# Substitutions in a minibinder against Fe-S oxidoreductase

The target, Fe-S oxidoreductase: MEPGSQVTDRLRFGCTGCGKCCTGHHVPLTLAEARRWAEDAGQVVVLIEAFVVDGPGMPLEQRDHVLRRSHPVHCGEGEARVSVTFAAFNPGRCRNLDANDLCTIYEQRPLVCRIYPVEINPHIPLRPDSKDCPPEAWQQGPELIHGTQLVDVELQALVQASRQADRDDIAAKVAVCQALGMTTSALKGNGFTAYLPDMGAFAAALAQVQGNEGAQWTLHVQDEALTASLQALGLRTTHETPVYYAFIGF

The starting binder: MDFEEVFRRYRDPEFQKEVQEYAKEYYGEGIAVAFLPSEKDPNVLVIHAYRRDGDSFIFVEEFKLEREQ

Backbone model:
Amino acid sequence: MEPGSQVTDRLRFGCTGCGKCCTGHHVPLTLAEARRWAEDAGQVVVLIEAFVVDGPGMPLEQRDHVLRRSHPVHCGEGEARVSVTFAAFNPGRCRNLDANDLCTIYEQRPLVCRIYPVEINPHIPLRPDSKDCPPEAWQQGPELIHGTQLVDVELQALVQASRQADRDDIAAKVAVCQALGMTTSALKGNGFTAYLPDMGAFAAALAQVQGNEGAQWTLHVQDEALTASLQALGLRTTHETPVYYAFIGF
Amino acid sequence: MDFEEVFRRYRDPEFQKEVQEYAKEYYGEGIAVAFLPSEKDPNVLVIHAYRRDGDSFIFVEEFKLEREQ
Repeated sequence: MEPGSQVTDRLRFGCTGCGKCCTGHHVPLTLAEARRWAEDAGQVVVLIEAFVVDGPGMPLEQRDHVLRRSHPVHCGEGEARVSVTFAAFNPGRCRNLDANDLCTIYEQRPLVCRIYPVEINPHIPLRPDSKDCPPEAWQQGPELIHGTQLVDVELQALVQASRQADRDDIAAKVAVCQALGMTTSALKGNGFTAYLPDMGAFAAALAQVQGNEGAQWTLHVQDEALTASLQALGLRTTHETPVYYAFIGF
Repeated sequence: MDFEEVFRRYRDPEFQKEVQEYAKEYYGEGIAVAFLPSEKDPNVLVIHAYRRDGDSFIFVEEFKLEREQ
């Protein structure tokens, strides 16, 4: 069976209230949601990936998508673009999940939680077998997808709002990263860098979004050939394991 | 897994590659491992396993390593 060849022409979905999507998921947040999360004593993980326009790290089939949700940064004598995700850090049960596996803030959930299980990246097809929801959830409820389109107009609007927030927020998220010294990124497709910032400092930076416009970024790269290619473009690289961030490689 | 070897080698790219391959065998495809050293305590190392989920990650497991010294 070929992946991606056949997305279901008709797909139903009805949440069973199992709580699995609220366990172990780092939930991407809009900037406003990250402020509220931090104000409510939540922990945020910061995930960064980078690319060079029409070069290393850029998925050509997703060009418009990645350009719109990225921001240019100084990197050595050149320029890279970064995408920054502020995610609710949920290594176990989500802090808003009650004893009955029900969300205590259901009507005020982050956009991604309201959209789940639908994919926000338009280039990633929805695959029920890749989601945590149990099989019966996909055999009940209203029609979710007909042909290639989401049926629910309100859900379509939430997806578009989430995509728009990625585009609107990126400059401010980059400024926060620069203010806190979180300026090392892996290349998209090759890895991420992950930061667990001090939440007091993070909340303060969110309150006064003023970045260091002169900040230098560094690309964390393990591969020697890729390093040479990036350095030939004048870009700053490192292969040293960091002390205050993690490199998540693929 | 030998804790002392992990503390000695977690910054070594070849070791990171070995751990990623081991994690792939143990947890399956799409798994990634991150080493998160503590700024305030060099005797503490946090290790996370993540599984790729589209454009995001699912947290799979946390290991907190502490050594006496």

All structures and outcomes here are computed predictions, and none has been confirmed by experiment.

## P13→R/E39→Q/S56→E

Q: How does P13→R/E39→Q/S56→E affect the predicted favourability of binding?

A: It goes down, so the starting design remains the incumbent. The substitutions alter charge in the binder's second helix, a loop and the third strand. Neither design can be placed reliably on the target, so contacts cannot explain the drop.

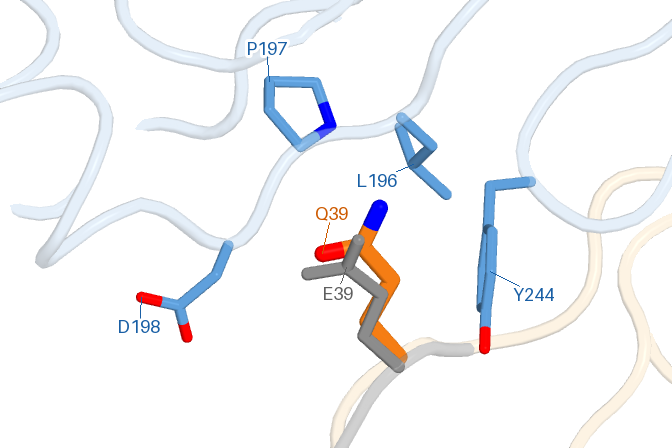
E39→Q, with the old binder laid onto the new pose, shows the old side chain in gray, the new in orange and target L196, P197, D198 and Y244 in blue. Only one of the repeated predictions is pictured each time, with dashes for its possible hydrogen bonds; the discussion ignores those that don't recur across predictions.

## V46→Y/F57→L/F59→L

Q: I need a binder at least as good as the incumbent. Does V46→Y/F57→L/F59→L clear that bar?

A: Yes, it is predicted to surpass it, and becomes the incumbent. A definite binding arrangement emerges. On the binder's third strand, L57 nestles among the hydrophobic target residues L47, F192 and F250, while L59 rests against target P91 and forms a backbone-to-backbone hydrogen bond with target G24. Binder Y46, on the second strand, makes no lasting contact. The leucines plausibly drive the gain, though neither is tested alone.

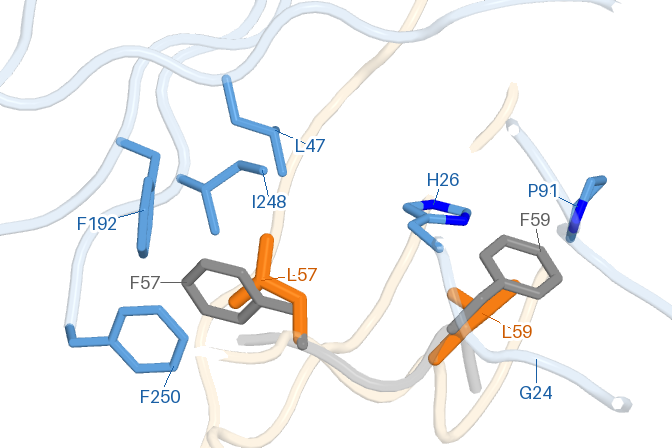
F57→L/F59→L beside target G24, L47, P91, F192 and F250.

## A34→I/E39→W/L57→A

Q: Would you expect A34→I/E39→W/L57→A to loosen the binder's hold?

A: Yes, the modelled hold loosens greatly, leaving no dependable placement. Alanine at binder 57 is probably too short to reach target L47, F192 and F250. Isoleucine at 34, on the first strand, may crowd target I248, and tryptophan enlarges a binder loop residue that had no stable partner. Any could contribute.

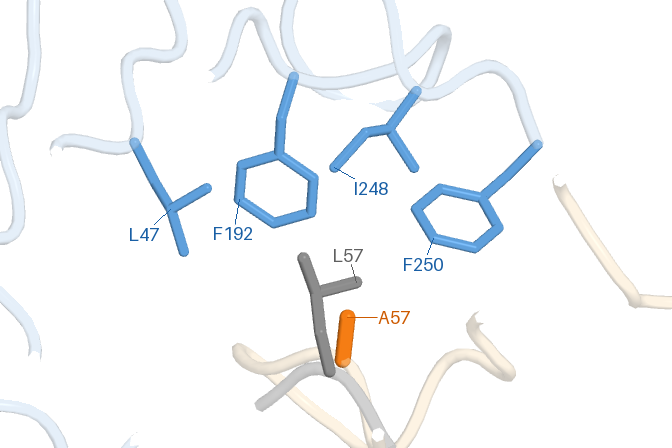
L57→A beside target L47, F192, I248 and F250.

## R11→T/P13→R/E62→Q

Q: Is R11→T/P13→R/E62→Q likely to strengthen binding?

A: Yes, the predicted gain is large, and all three substitutions carry forward. Binder T11 keeps its loop's backbone hydrogen bond to target T241, R13 only grazes the target, and Q62 settles more closely against target P91. Elsewhere, binder L36 and Y46 gain contact with target L196 and F89 respectively, and binder E39 hydrogen-bonds to the backbone of target D198, although binder I58 eases off target H25. The benefit may come from better overall seating.

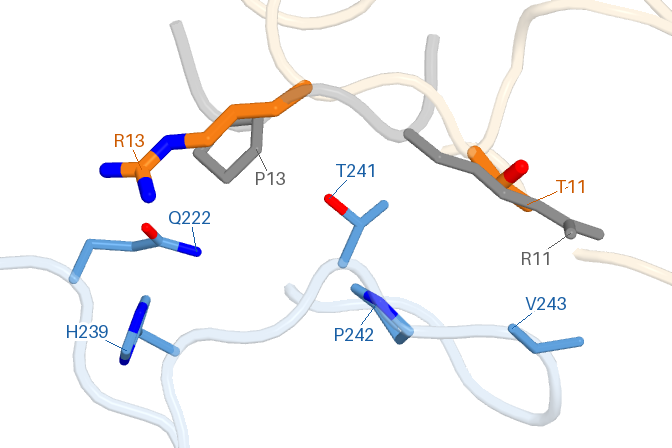
R11→T/P13→R beside target Q222, H239, T241 and V243.

## T11→S/A32→V/E39→I

Q: Good or bad for binding: T11→S/A32→V/E39→I?

A: Very bad, by prediction, and the binder's position becomes uncertain. Binder A32 lies against target I248 and F250, where a branched valine may not fit. Isoleucine also cannot reproduce a side-chain hydrogen bond from binder E39 to target D198. Neither effect is separated from that of T11→S.

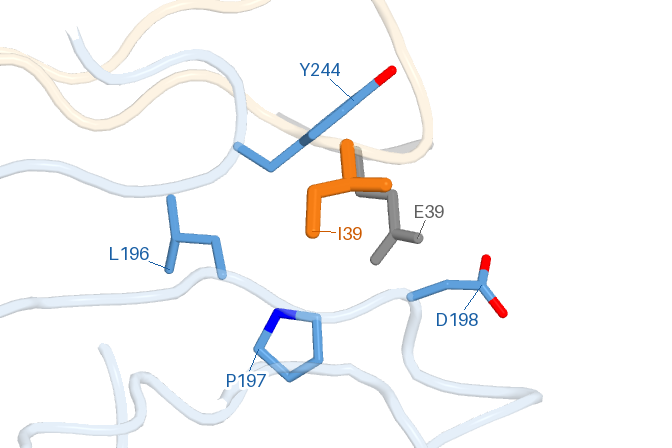
E39→I beside target L196, P197, D198 and Y244.

## R13→H/R51→P/I58→V

Q: What does R13→H/R51→P/I58→V do to the computed favourability of binding?

A: It falls sharply, and no convincing complex forms. All three original binder residues only brush the target, so their contacts explain little. Proline lacks a backbone NH and may disrupt the binder's second strand at 51.

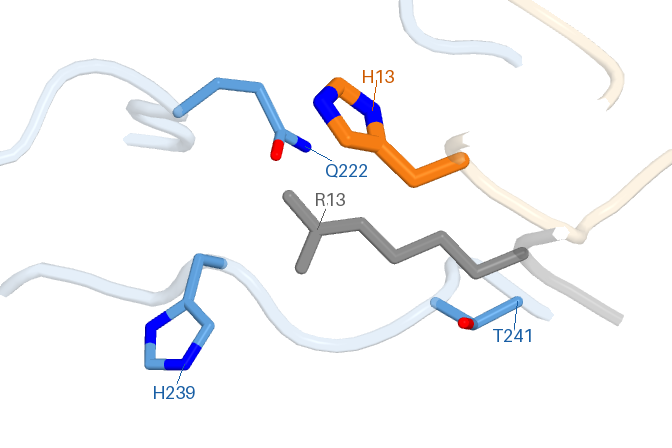
R13→H beside target Q222, H239 and T241.

## E39→A/H48→M/L57→Y

Q: Does E39→A/H48→M/L57→Y at least match the incumbent?

A: No, it is predicted to fall short. Binder A39 loses the hydrogen bond to target D198, and binder M48 only skims target F89, which histidine pressed against. Binder Y57 keeps target F192 and F250 but gives up L47 and I248, suggesting that its larger ring cannot sit where leucine does.

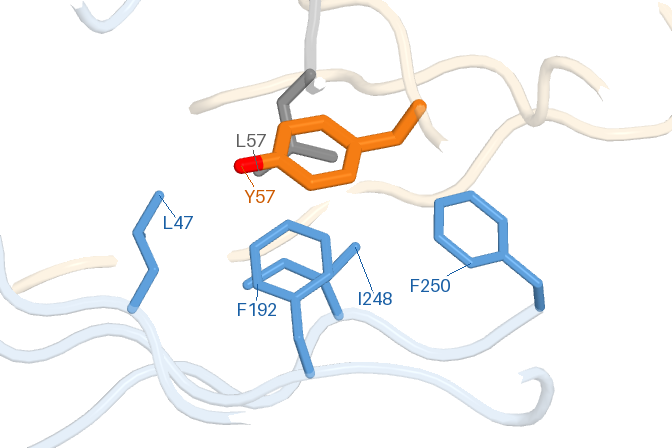
L57→Y beside target L47, F192, I248 and F250.

## R13→H/Y50→N/D55→Q

Q: Would you expect R13→H/Y50→N/D55→Q to loosen the hold?

A: Yes, the predicted hold is far weaker, with no trustworthy placement. In the incumbent, binder Y50 hydrogen-bonds to target H26 and leans on target I248, while the binder's loop residue D55 hydrogen-bonds to target N121 and forms a salt bridge with target K188. Asparagine removes the ring and glutamine the charge, and either loss could matter.

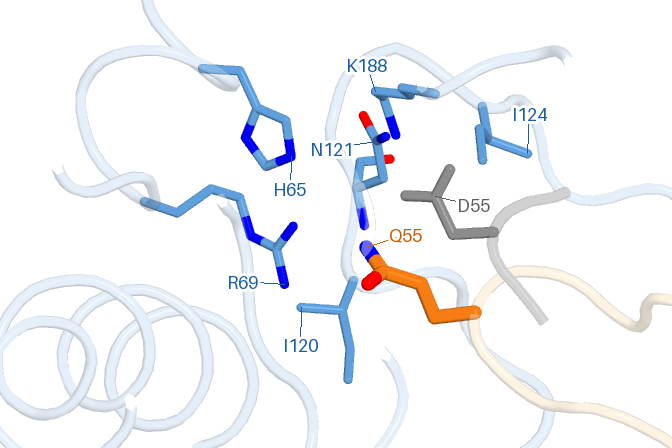
D55→Q beside target N121, I124 and K188.

## E39→Q/L57→Y/Q62→V

Q: Is E39→Q/L57→Y/Q62→V likely to strengthen binding?

A: No, it is expected to weaken it greatly. The substitutions alter the binder's partners for target D198, the hydrophobic patch around target F192, and target P91. The mutant has no reliable placement, so which contact fails is unclear.

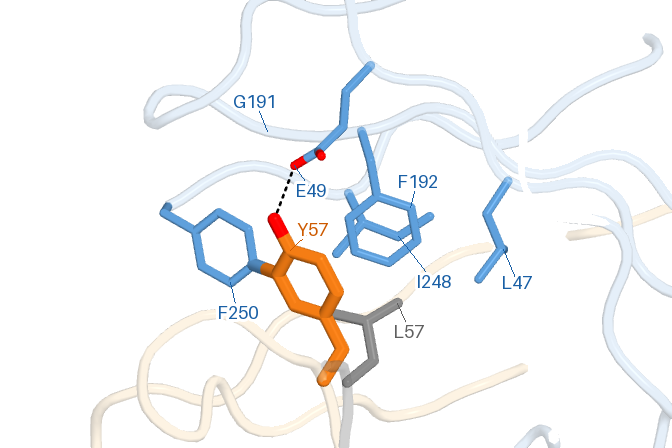
L57→Y beside target L47, G191, F192, I248 and F250.

## L57→Y

Q: Good or bad for binding: L57→Y alone?

A: Very bad in the prediction. This substitution by itself leaves the binder without a well-defined position. Leucine meets target L47, F192, I248 and F250 together, and tyrosine is probably too long, flat and polar at its tip for that oily cluster.

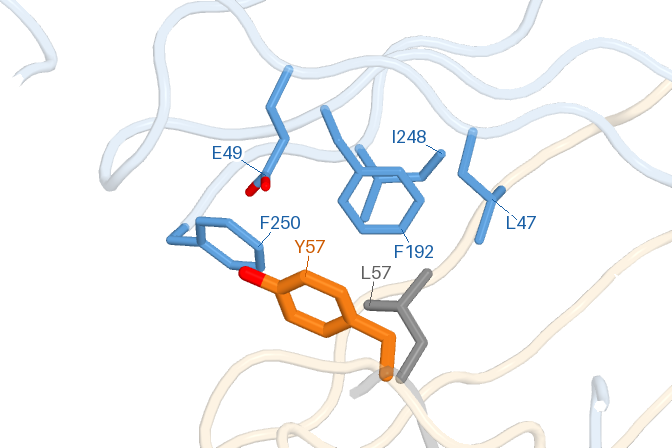
L57→Y beside target L47, E49, F192, I248 and F250.

## Y10→R/Y46→F/Q62→W

Q: How does Y10→R/Y46→F/Q62→W affect the modelled favourability of binding?

A: It drops steeply. Binder F46, lacking tyrosine's hydroxyl, keeps target L196 but loses F89, and binder R52 loses its hydrogen bond to the backbone of target G189. Binder W62 adds a hydrogen bond to the backbone of target P91, apparently too little to compensate. Position 10, in the binder's first helix, only grazes target V243 either way.

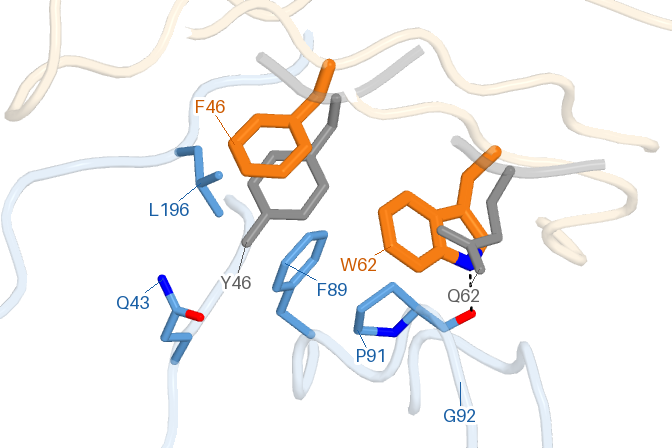
Y46→F/Q62→W beside target F89, P91 and L196.

## H48→M/L57→Y/Q62→A

Q: With the incumbent as the bar, does H48→M/L57→Y/Q62→A clear it?

A: No, it is predicted to fall far short. Binder M48 and A62 still meet target F89 and P91 respectively, but binder Y57 again misses target L47 and I248. Binder A32 also leaves I248, and binder D53 loses its hydrogen bond to target S130, suggesting a shift across the interface.

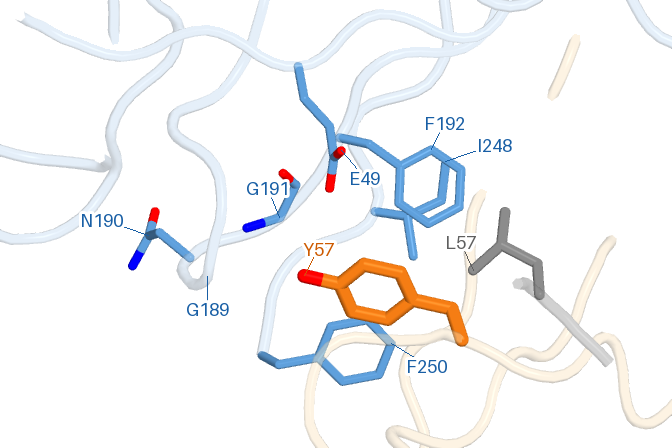
L57→Y beside target G191, F192, I248 and F250.

## P37→R

Q: Would you expect P37→R to loosen the hold?

A: No, the modelled hold tightens, and this mutant becomes the incumbent. Direct contacts do not explain why: proline in this binder loop rests on target Y244, whereas arginine only brushes it and target L196. Binder R13 gains a backbone hydrogen bond to target T241, while binder E39 loses its bond to target D198 and binder Q62 eases off target P91. Removing proline may let the loop resettle.

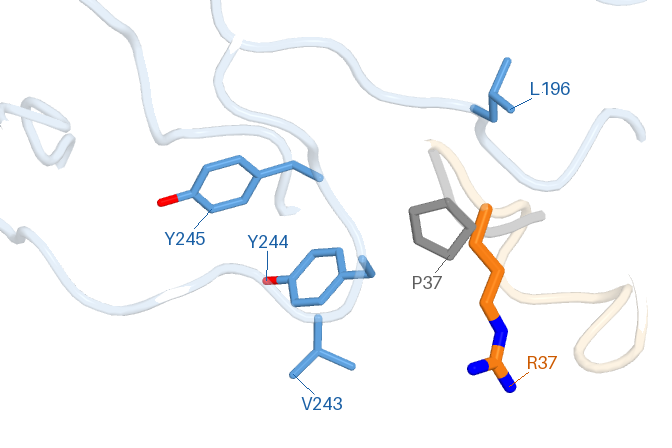
P37→R beside target L196, V243, Y244 and Y245.

## S38→D/E39→Q/L57→Y

Q: Is S38→D/E39→Q/L57→Y likely to strengthen binding?

A: No, predicted binding is much weaker. In the binder's loop, D38 finds no stable partner and Q39 trades target Y244 for P197 and D198. Binder Y57 lacks leucine's contacts with target L47 and I248, a likely contributor given its effect alone.

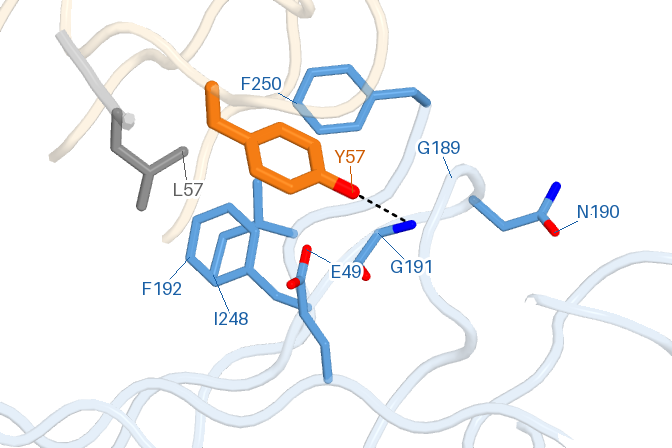
L57→Y beside target E49, F192, I248 and F250.

## E39→Q/L57→Y/Q62→V with R37 present

Q: Good or bad for binding: E39→Q/L57→Y/Q62→V, now that the binder carries R37?

A: Very bad again, as computed. Binder V62 sits against target P91, but Q39 slackens against target Y244 and Y57 reaches only target F192 and F250. Binder R13 also loses its hydrogen bonds to target H239 and T241.

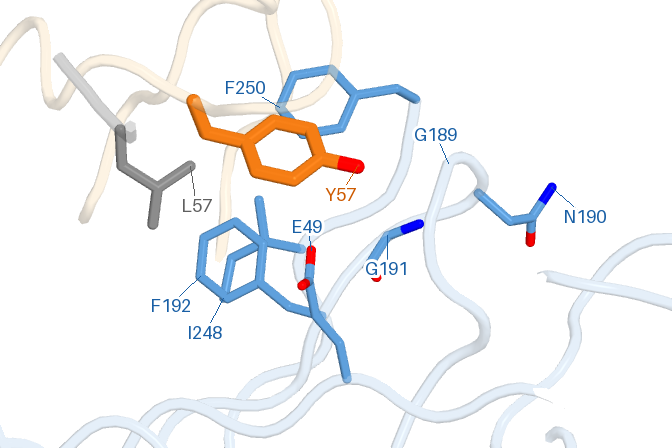
L57→Y beside target N190, F192, I248 and F250.

## E39→Q/D55→L/L57→Y

Q: How does E39→Q/D55→L/L57→Y affect the predicted favourability of binding?

A: It goes far down. Binder L55 cannot make aspartate's hydrogen bond to target N121 and moves to target P59. Binder Y57 gains a hydrogen bond to the backbone of target G191 but still forfeits target L47 and I248.

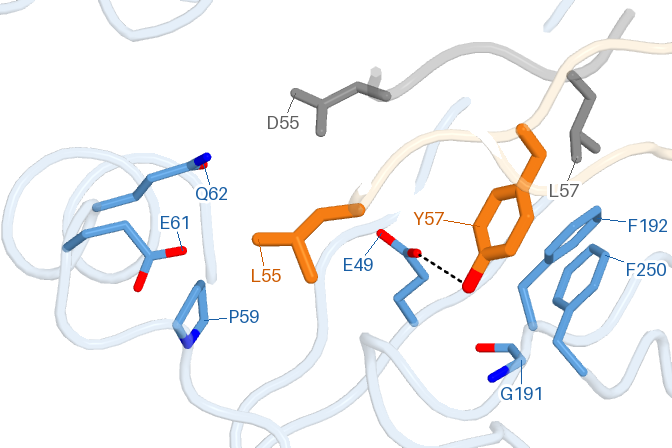
D55→L/L57→Y beside target P59, G191, F192 and F250.

## What this target wants

The best design is the P37→R mutant, which also carries V46→Y/F57→L/F59→L and R11→T/P13→R/E62→Q. It is predicted to bind far better than the start, with a confidently modelled interface.

Its sequence: MDFEEVFRRYTDREFQKEVQEYAKEYYGEGIAVAFLRSEKDPNVLYIHAYRRDGDSLILVEQFKLEREQ

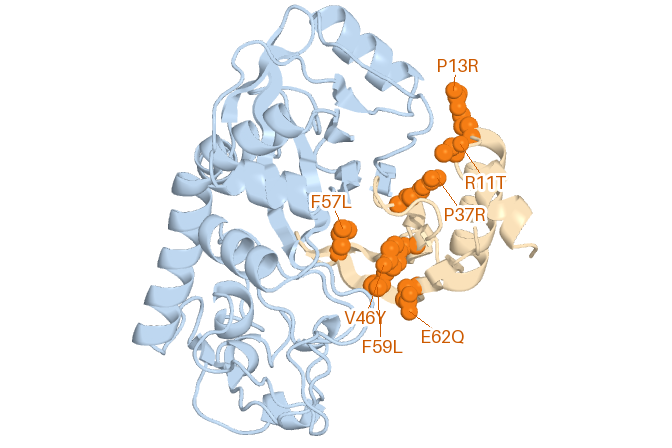
The final complex, with the target pale blue, the binder pale orange and side chains that differ from the start as orange spheres.

The predictions most clearly favour leucine at binder 57, against target L47, F192, I248 and F250. Small alanines at binder 32 and 34 adjoin that patch, and binder L59 meets target G24 and P91. Rings at binder Y46 and H48 cover target F89, while binder Y50 engages target H26 and binder L36 meets target L196.

Polar contacts surround these: binder T11 and R13 bond to target T241 through their backbones, R52 to target G189, D53 to target S130 and K131, and D55 to target N121. Arginine is favoured over proline at binder 37.

Above all, the predictions favour avoiding tyrosine at binder 57. Alanine there, bulk at 32 or 34, proline at 51 and replacement of Y46, Y50 or D55 also look unfavourable, though each appears only alongside other substitutions.